# Mutating a helical minibinder against a DUF2577 protein

The starting design was an 86-residue minibinder that laid helices 1 and 4 against a largely hydrophobic surface on a DUF2577 domain-containing protein from Bacillota. All structures and binding outcomes here were computed, and none was measured in an assay.

Target sequence, possibly one domain of the protein: MSGVTDLARHIKERDNPSSYTPMFGRIISLPKLVIQLGNNILLDDSDIKSVFDIYETQERDNHTEYKYLGKEVVLLPYDNDNKFVVIGVTE

Starting binder: SMTPEEIKQLLIEKLLNIMGLTSEERAEARRRMDELEANDPAVARLVREGLDRPEGVILFLIILHRVAVQVAERFARERRARGEPN

Computed backbone of the complex, before any changes:
Amino acid sequence: MSGVTDLARHIKERDNPSSYTPMFGRIISLPKLVIQLGNNILLDDSDIKSVFDIYETQERDNHTEYKYLGKEVVLLPYDNDNKFVVIGVTE
Amino acid sequence: SMTPEEIKQLLIEKLLNIMGLTSEERAEARRRMDELEANDPAVARLVREGLDRPEGVILFLIILHRVAVQVAERFARERRARGEPN
Repeated sequence: MSGVTDLARHIKERDNPSSYTPMFGRIISLPKLVIQLGNNILLDDSDIKSVFDIYETQERDNHTEYKYLGKEVVLLPYDNDNKFVVIGVTE
Repeated sequence: SMTPEEIKQLLIEKLLNIMGLTSEERAEARRRMDELEANDPAVARLVREGLDRPEGVILFLIILHRVAVQVAERFARERRARGEPN
């Protein structure tokens, strides 16, 4: 977490502030995708694309669970900050 | 398993498709990424040695995103200067 956050800040500081800033959120619901972005913003599947399969599952203790549920993710804005792409998991 | 070059090309394809860049914008973004790799030792090392780790993939995508946004903004400005619709 801290390494990715520090790195994102370093990149931002090399350029003037703009809509490039990496943002951090947490996947709080699956399969109905909800990502909490910062304090009060909730994004749903209409707002989000991902470079990896957010819905990936794994087997544990005789049940299937979502691998990334509850995890912090890095998001990048696009489409005039109306949409976001998830590019990685920080946890 | 994928080579670093194959991982790089996949990441570029995925991000630029999601962002909706045109063919011309994608070509320019790829050219700029090639230039960064050739001219910036840290980027060269990232591509050669960092794409098998989550932190490296994230960093690469942040760099690529910045380039892609700059390219899209440049092309939009050029279209406006020519009087073309967005």

On the binder's helix 1, Leu15, Ile18 and Met19 together covered target Lys49, Val51, Tyr78 and Val85. On helix 4, Ile58 and Leu61 met the patch around target Ile87, and Ile62 touched target Pro22. Further along, His65, Val69, Gln70 and Glu73 gathered around target Tyr20. Below, residues belong to the binder unless labelled as the target's, and the baseline is the best design at that point.

## E55Y/H65V

E55Y/H65V was predicted to impair binding severely. Glu55 had no steady partner, but His65 lay against target Tyr20 and Leu76 and hydrogen-bonded to the backbone of target Pro77. Valine cannot make that bond, a plausible cause, although the variant could not be placed reliably enough to read its contacts.

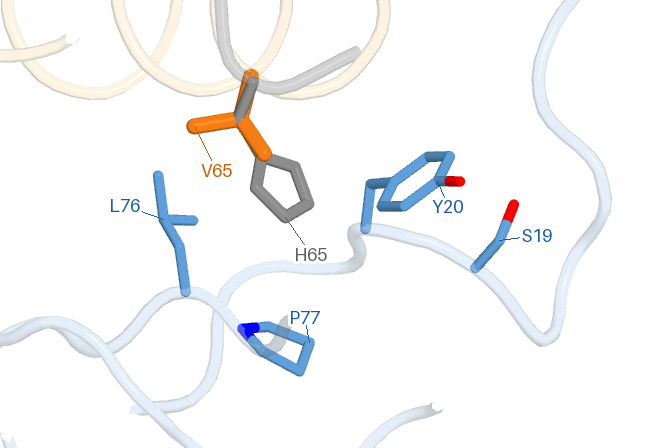
H65V beside target Ser19, Tyr20, Leu76 and Pro77, with the old side chain gray, the new one orange and target residues blue. Dashes in these pictures mark polar contacts in a single prediction; the text counts only contacts that most of the models share.

## K14M/L15V/L61S

The modelled interface deteriorated sharply with K14M/L15V/L61S, leaving no dependable pose. Lys14 had only grazed target Val51, whereas Leu15 rested on target Val85 and Leu61 on target Val51 and Ile87. Shortening both leucines, one to a polar serine, probably thinned the hydrophobic contact on both helices.

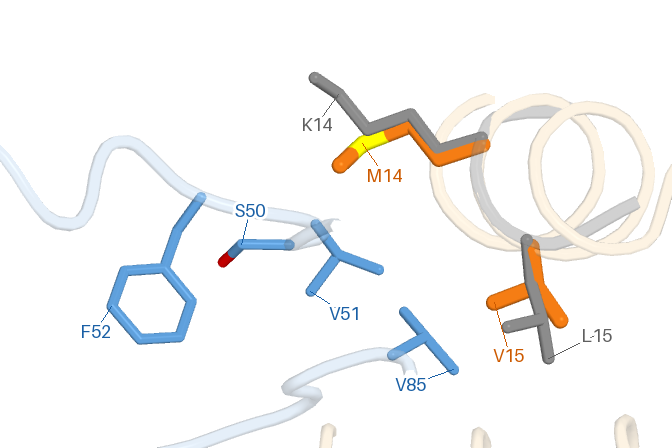
K14M and L15V overlaid on the baseline pose, near target Val51 and Val85.

## L59F/H65M

L59F/H65M was expected to hurt badly. Leu59 made no consistent target contact, and the variant's placement was uncertain. Methionine could offer a greasy surface to target Leu76, but it cannot replace histidine's hydrogen bond to the target backbone.

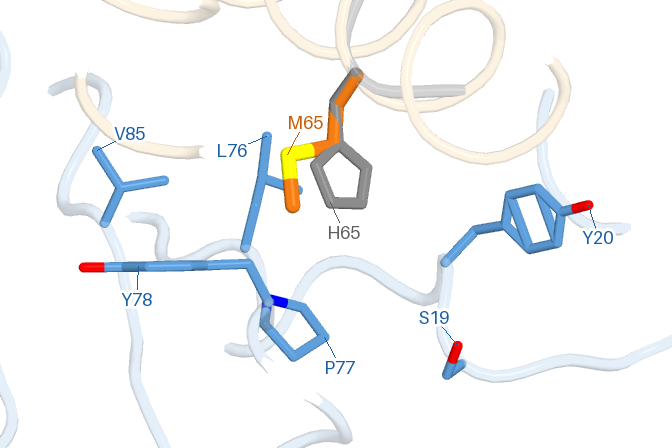
H65M superimposed on the baseline pose, with target Tyr20, Leu76, Pro77 and Tyr78.

## K14L/E55W/R66L

K14L/E55W/R66L was predicted to destabilize the complex greatly. All three sites were peripheral: Lys14 brushed target Val51, Arg66 brushed target Tyr20, and Glu55 had no regular partner. Those contacts do not explain the loss, and no clear new pose emerged. Trading three charges for hydrophobic groups may have disturbed the binder itself.

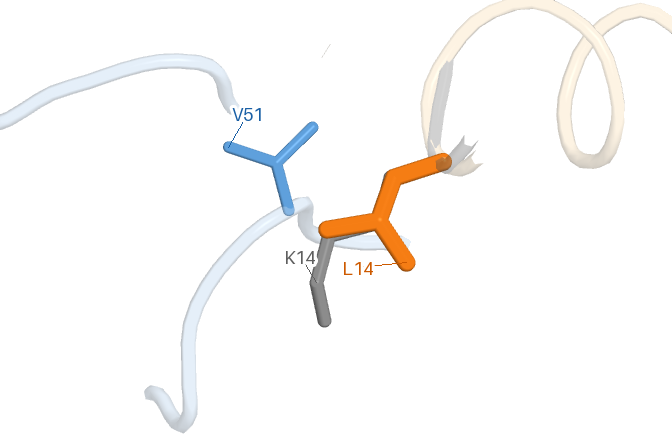
K14L next to target Val51, laid onto the baseline pose.

## L61K/I62A/Q70R

L61K/I62A/Q70R was expected to reduce affinity substantially. Leu61 had touched target Val51 and Ile87, Ile62 target Pro22, and Gln70 target Tyr20. The new arrangement was unresolved, but a lysine charge would suit that nonpolar patch poorly, and alanine would cover less of the proline ring.

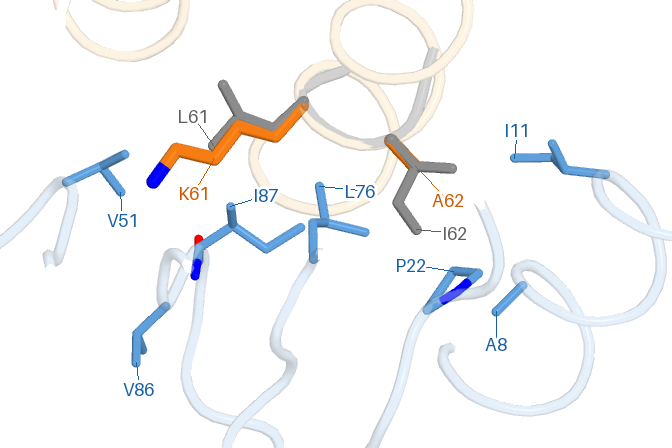
I62A and L61K mapped onto the baseline pose, among target Pro22, Val51, Leu76 and Ile87.

## I18L/I58M/H65L

With I18L/I58M/H65L, the modelled interface deteriorated markedly and the binder had no trustworthy position. Ile18 had nestled among target Lys49, Val51, Tyr78 and Val85, and Ile58 against target Val74, Ile87 and Gly88. Both replacements kept hydrophobicity while changing shape, but their effect cannot be separated from the loss of His65.

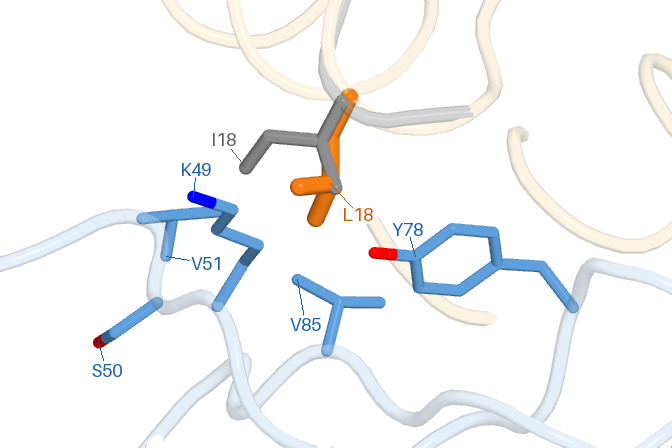
I18L overlaid on the baseline pose, amid target Lys49, Val51, Tyr78 and Val85.

## M19I/L59Y/I62G

M19I/L59Y/I62G was predicted to impair binding heavily, with no credible docking. Met19 had leaned on target Tyr78 and Ile62 on target Pro22, while Leu59 lacked a steady contact. Glycine removes the side chain and tends to loosen a helix, making I62G a reasonable suspect.

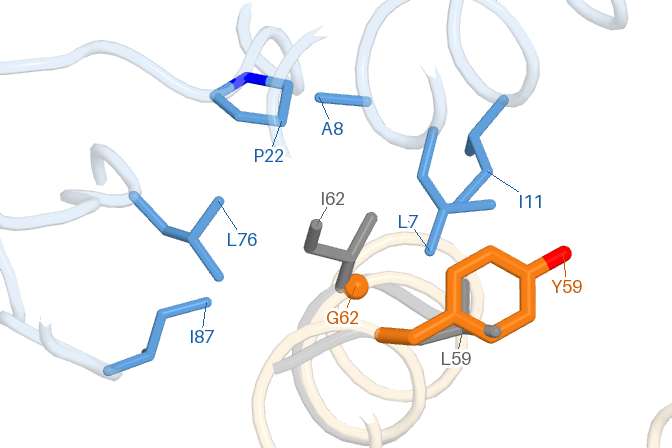
I62G and L59Y placed on the baseline pose, near target Leu7, Ile11 and Pro22.

## H65L/R66M

H65L/R66M was expected to hurt considerably, and its contacts could not be assigned. Arg66 had only skimmed target Tyr20, so His65 had more to lose. Leucine approximates histidine's bulk but offers no side-chain hydrogen bond to target Pro77, suggesting that filling the space was not enough.

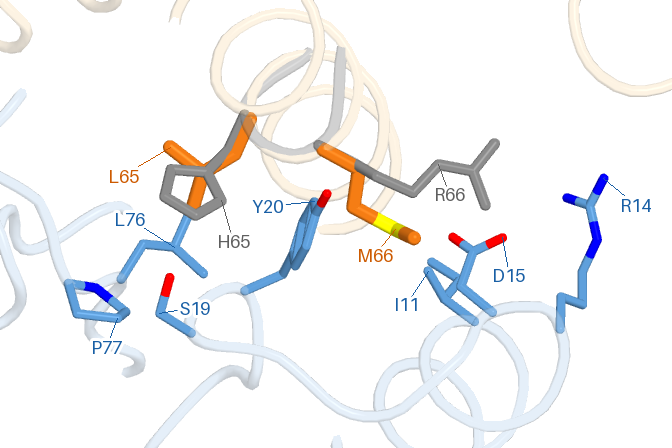
H65L and R66M superimposed on the baseline pose, with target Asp15, Tyr20, Leu76 and Pro77.

## I18G/R66K

I18G/R66K was predicted to destabilize the complex severely, leaving its geometry uncertain. Lysine preserved the charge at a marginal contact with target Tyr20. Glycine, however, deleted the side chain that bridged target Val51, Tyr78 and Val85, which seems the likelier cause.

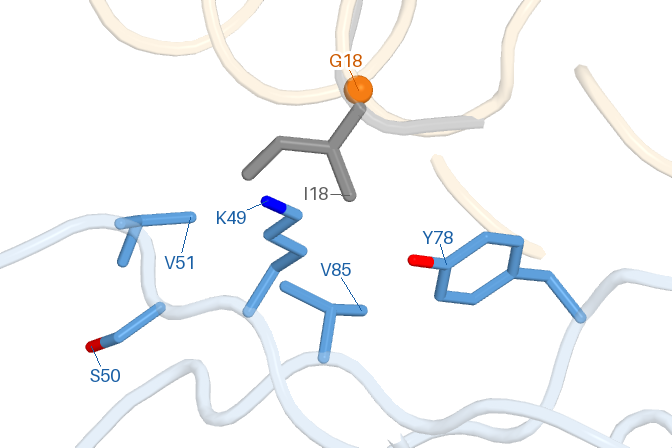
I18G laid onto the baseline pose, facing target Lys49, Val51, Tyr78 and Val85.

## I58A/R66K/Q70R

I58A/R66K/Q70R was expected to reduce affinity, though less drastically than the preceding variants. Its pose was still unreliable. Alanine probably could not span target Val74, Ile87 and Gly88 as Ile58 had, and the other two mutations altered the surroundings of target Tyr20.

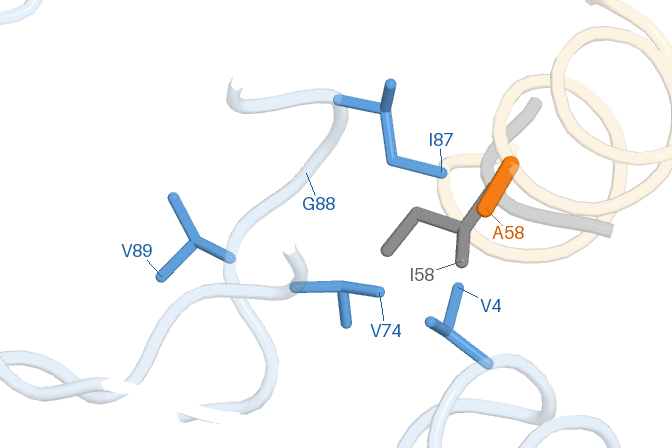
I58A with target Val74, Ile87, Gly88 and Val89.

## I18D/I62M/R66Y

The modelled interface deteriorated greatly under I18D/I62M/R66Y, and no convincing binding mode remained. Aspartate at position 18 would bring a charge against target Val51 and Val85, a cost that nearby target Lys49 might not repay. The changes beside target Pro22 and Tyr20 may also have contributed.

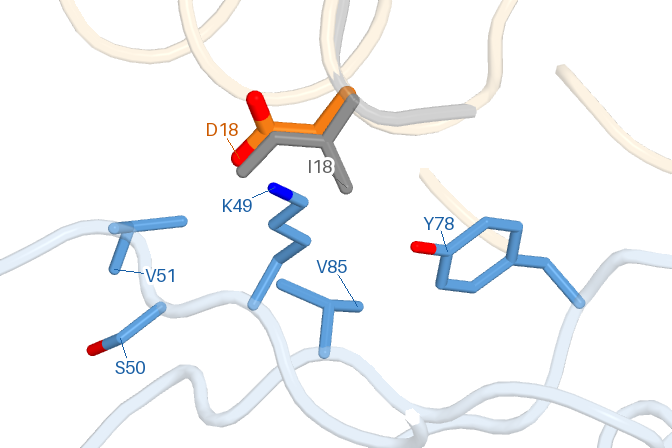
I18D mapped onto the baseline pose, beside target Lys49, Val51, Tyr78 and Val85.

## K14V/L59M

K14V/L59M was predicted to impair binding strongly. Lys14 had made only glancing contact with target Val51, Leu59 had no persistent contact, and the variant could not be positioned with confidence. The contacts leave this result unexplained, although valine's low helix propensity might matter.

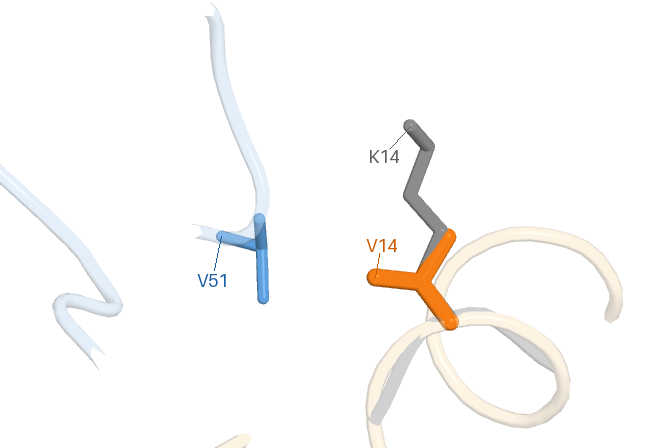
K14V overlaid on the baseline pose, alongside target Val51.

## M19V/R66H

M19V/R66H was expected to reduce affinity sharply, with the new contacts undetermined. A short, branched valine may not reach target Tyr78 as the flexible Met19 did. Histidine also removed most of the positive charge at position 66, on the fringe of target Tyr20.

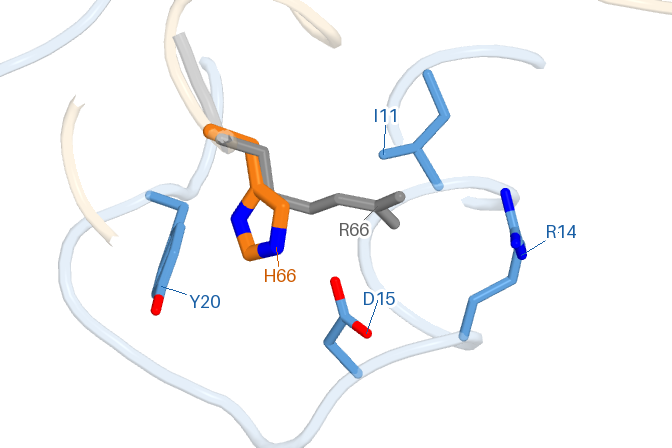
R66H placed on the baseline pose, near target Ile11, Arg14, Asp15 and Tyr20.

## I18Y/E55T/L61Y

I18Y/E55T/L61Y was predicted to destabilize the complex substantially. Ile18 and Leu61 had both met target Val51, from different helices, while Glu55 had no stable contact. Two tyrosines may have overcrowded a seam suited to aliphatic side chains, though there was no reliable pose to confirm it.

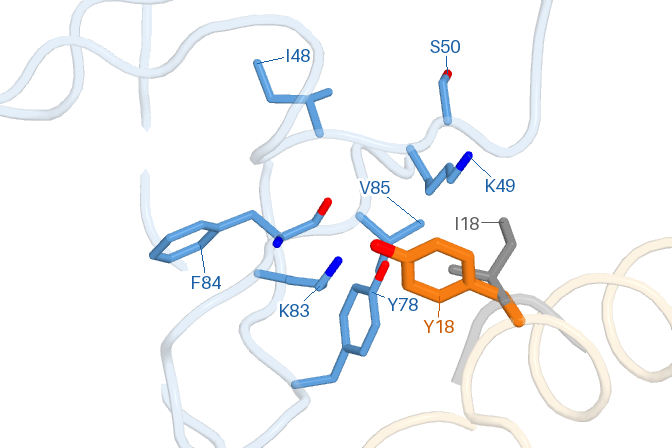
I18Y superimposed on the baseline pose, among target Lys49, Tyr78, Phe84 and Val85.

## M19I/H65K

M19I/H65K was expected to hurt a great deal, and the binder's orientation became unclear. It changed both the contact with target Tyr78 and the bond to target Pro77. Lysine can donate hydrogen bonds, but its long, charged chain probably made a poor substitute for a compact ring beside target Leu76.

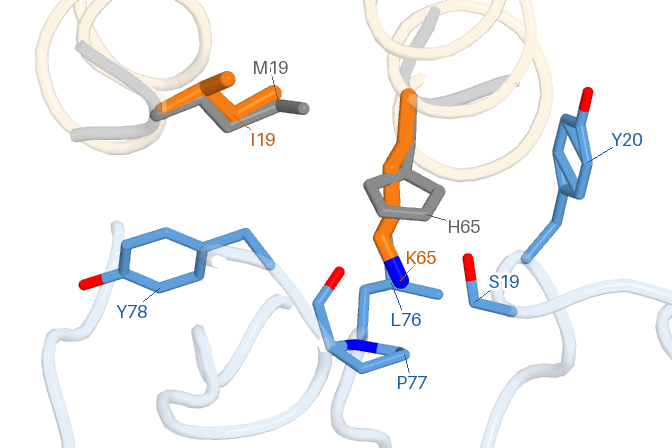
H65K and M19I laid onto the baseline pose, with target Tyr20, Leu76, Pro77 and Tyr78.

## L15V/M19S

L15V/M19S was predicted to impair binding, by less than most earlier variants. Both mutations shortened helix 1 side chains, presumably drawing them back from target Val85 and Tyr78, although the new contacts were uncertain. The starting design remained the baseline.

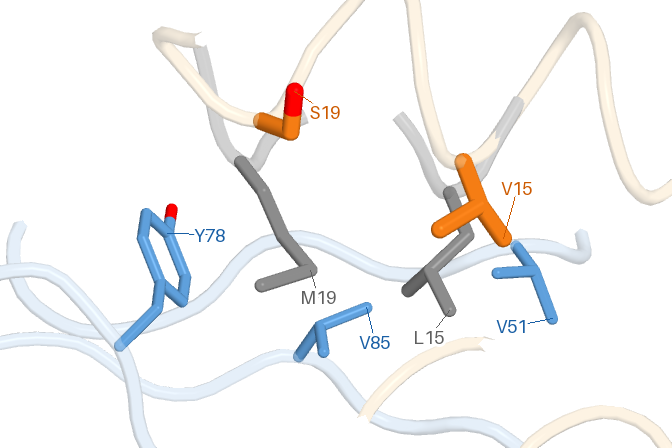
L15V and M19S overlaid on the baseline pose, opposite target Val51, Tyr78 and Val85.

## R26Q/R30K

R26Q/R30K was predicted to improve binding greatly, and it became the baseline. Both positions lay on helix 2, with no steady target contact before or after. Elsewhere, Lys14 went from grazing target Val51 to resting against it, as the hydrocarbon stem of a lysine can.

That small gain hardly explains so large a change. Replacing two arginines a helical turn apart might have eased charge repulsion or favored the binding conformation, but this is conjecture, and neither mutation was tried alone.

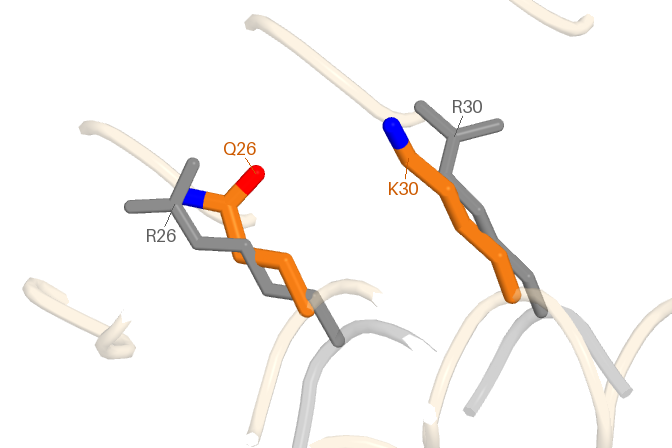
R26Q and R30K, with no target residue near enough to be drawn.

## I18V/E55K/I58T

Added to the R26Q/R30K baseline, I18V/E55K/I58T was expected to reduce affinity steeply and was not kept. Val18 retained target Lys49 and Val85 and gained a backbone hydrogen bond to target Tyr78, but lost isoleucine's packing against target Val51 and Tyr78. Thr58 lost target Val74 and only skimmed target Ile87 and Gly88.

Leu61 also parted from target Val51, while Lys55, like the glutamate before it, found no steady partner. The smaller side chains apparently gave up more hydrophobic contact than the hydrogen bond could repay.

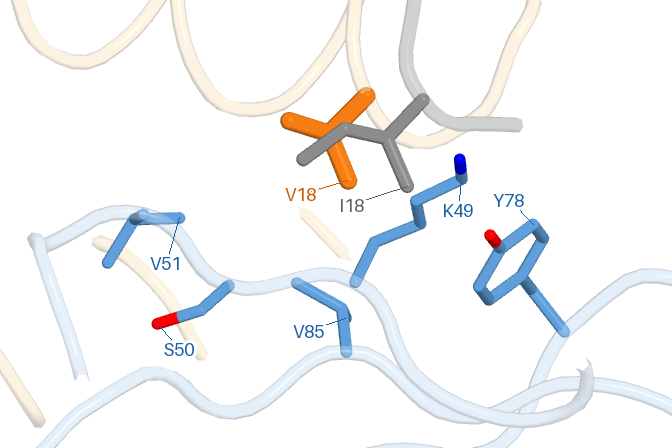
I18V with target Lys49, Ser50, Val51, Tyr78 and Val85.

## R48K/V57K/R66K

Added to the R26Q/R30K baseline, R48K/V57K/R66K was expected to enhance affinity and was carried forward. Arg66 had no steady contact in that baseline, whereas Lys66 lay against target Tyr20, whose aromatic ring suits both lysine's stem and its charge. Position 48 on helix 3 and position 57 on helix 4 had no lasting target contact in either form.

Meanwhile, Leu61 lost target Val51, and Glu73 lost its hydrogen bond to target Tyr20. The new lysine contact may have outweighed these losses, but R66K was never isolated and had also appeared in two unfavorable variants, alongside I18G and I58A/Q70R.

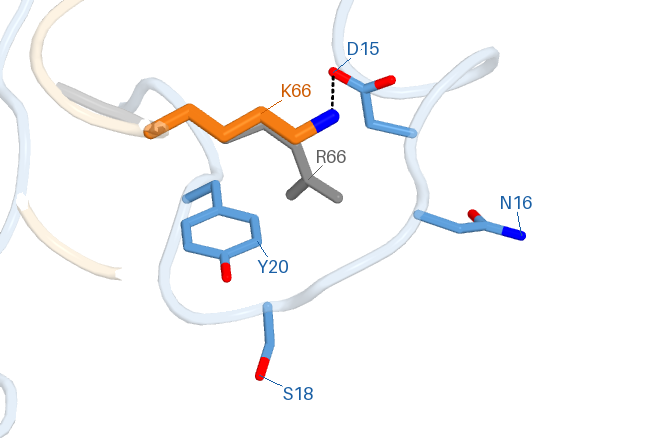
R66K near target Asp15, Asn16, Ser18 and Tyr20.

## The resulting design

The best design was R26Q/R30K/R48K/V57K/R66K. It was predicted to bind far better than the start, with a confidently modelled interface.

Final binder: SMTPEEIKQLLIEKLLNIMGLTSEEQAEAKRRMDELEANDPAVARLVKEGLDRPEGKILFLIILHKVAVQVAERFARERRARGEPN

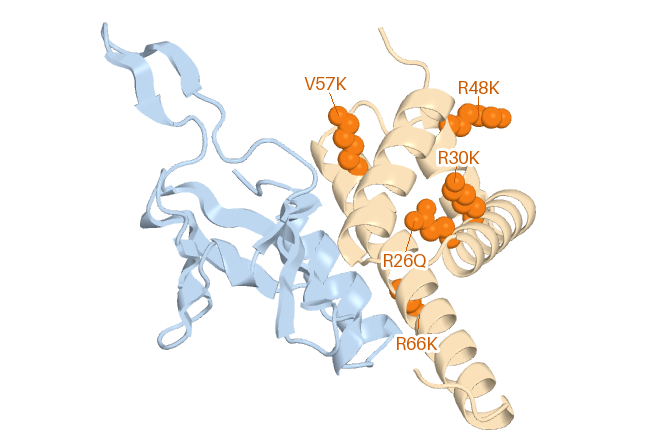
The whole final complex, with the target pale blue, the binder pale orange and side chains that differ from the start as orange spheres.

## What this target wants from a binder

The predictions favor keeping full-sized hydrophobic side chains over the target's strands. On helix 1, that means Ile18 among target Lys49, Val51, Tyr78 and Val85, flanked by Leu15 on target Val85 and Met19 on target Tyr78, with Lys14 reaching target Val51. On helix 4, it means Ile58 and Leu61 around target Ile87, and Ile62 against target Pro22 and Leu76.

They also favor histidine at position 65, which both touched target Leu76 and bonded to the backbone of target Pro77. Every variant replacing it fared far worse, though each carried other mutations. Around target Tyr20, the preferred design used a mixed rim of Lys66, Val69 and Gln70.

The predictions argue against shrinking the hydrophobic contact residues, giving them charges or bulky rings, or making peripheral charged sites greasy. Since mutations always came in groups, these are patterns across variants. Both predicted gains left the central contact residues unmutated and put lysine or glutamine at the rim or away from the interface.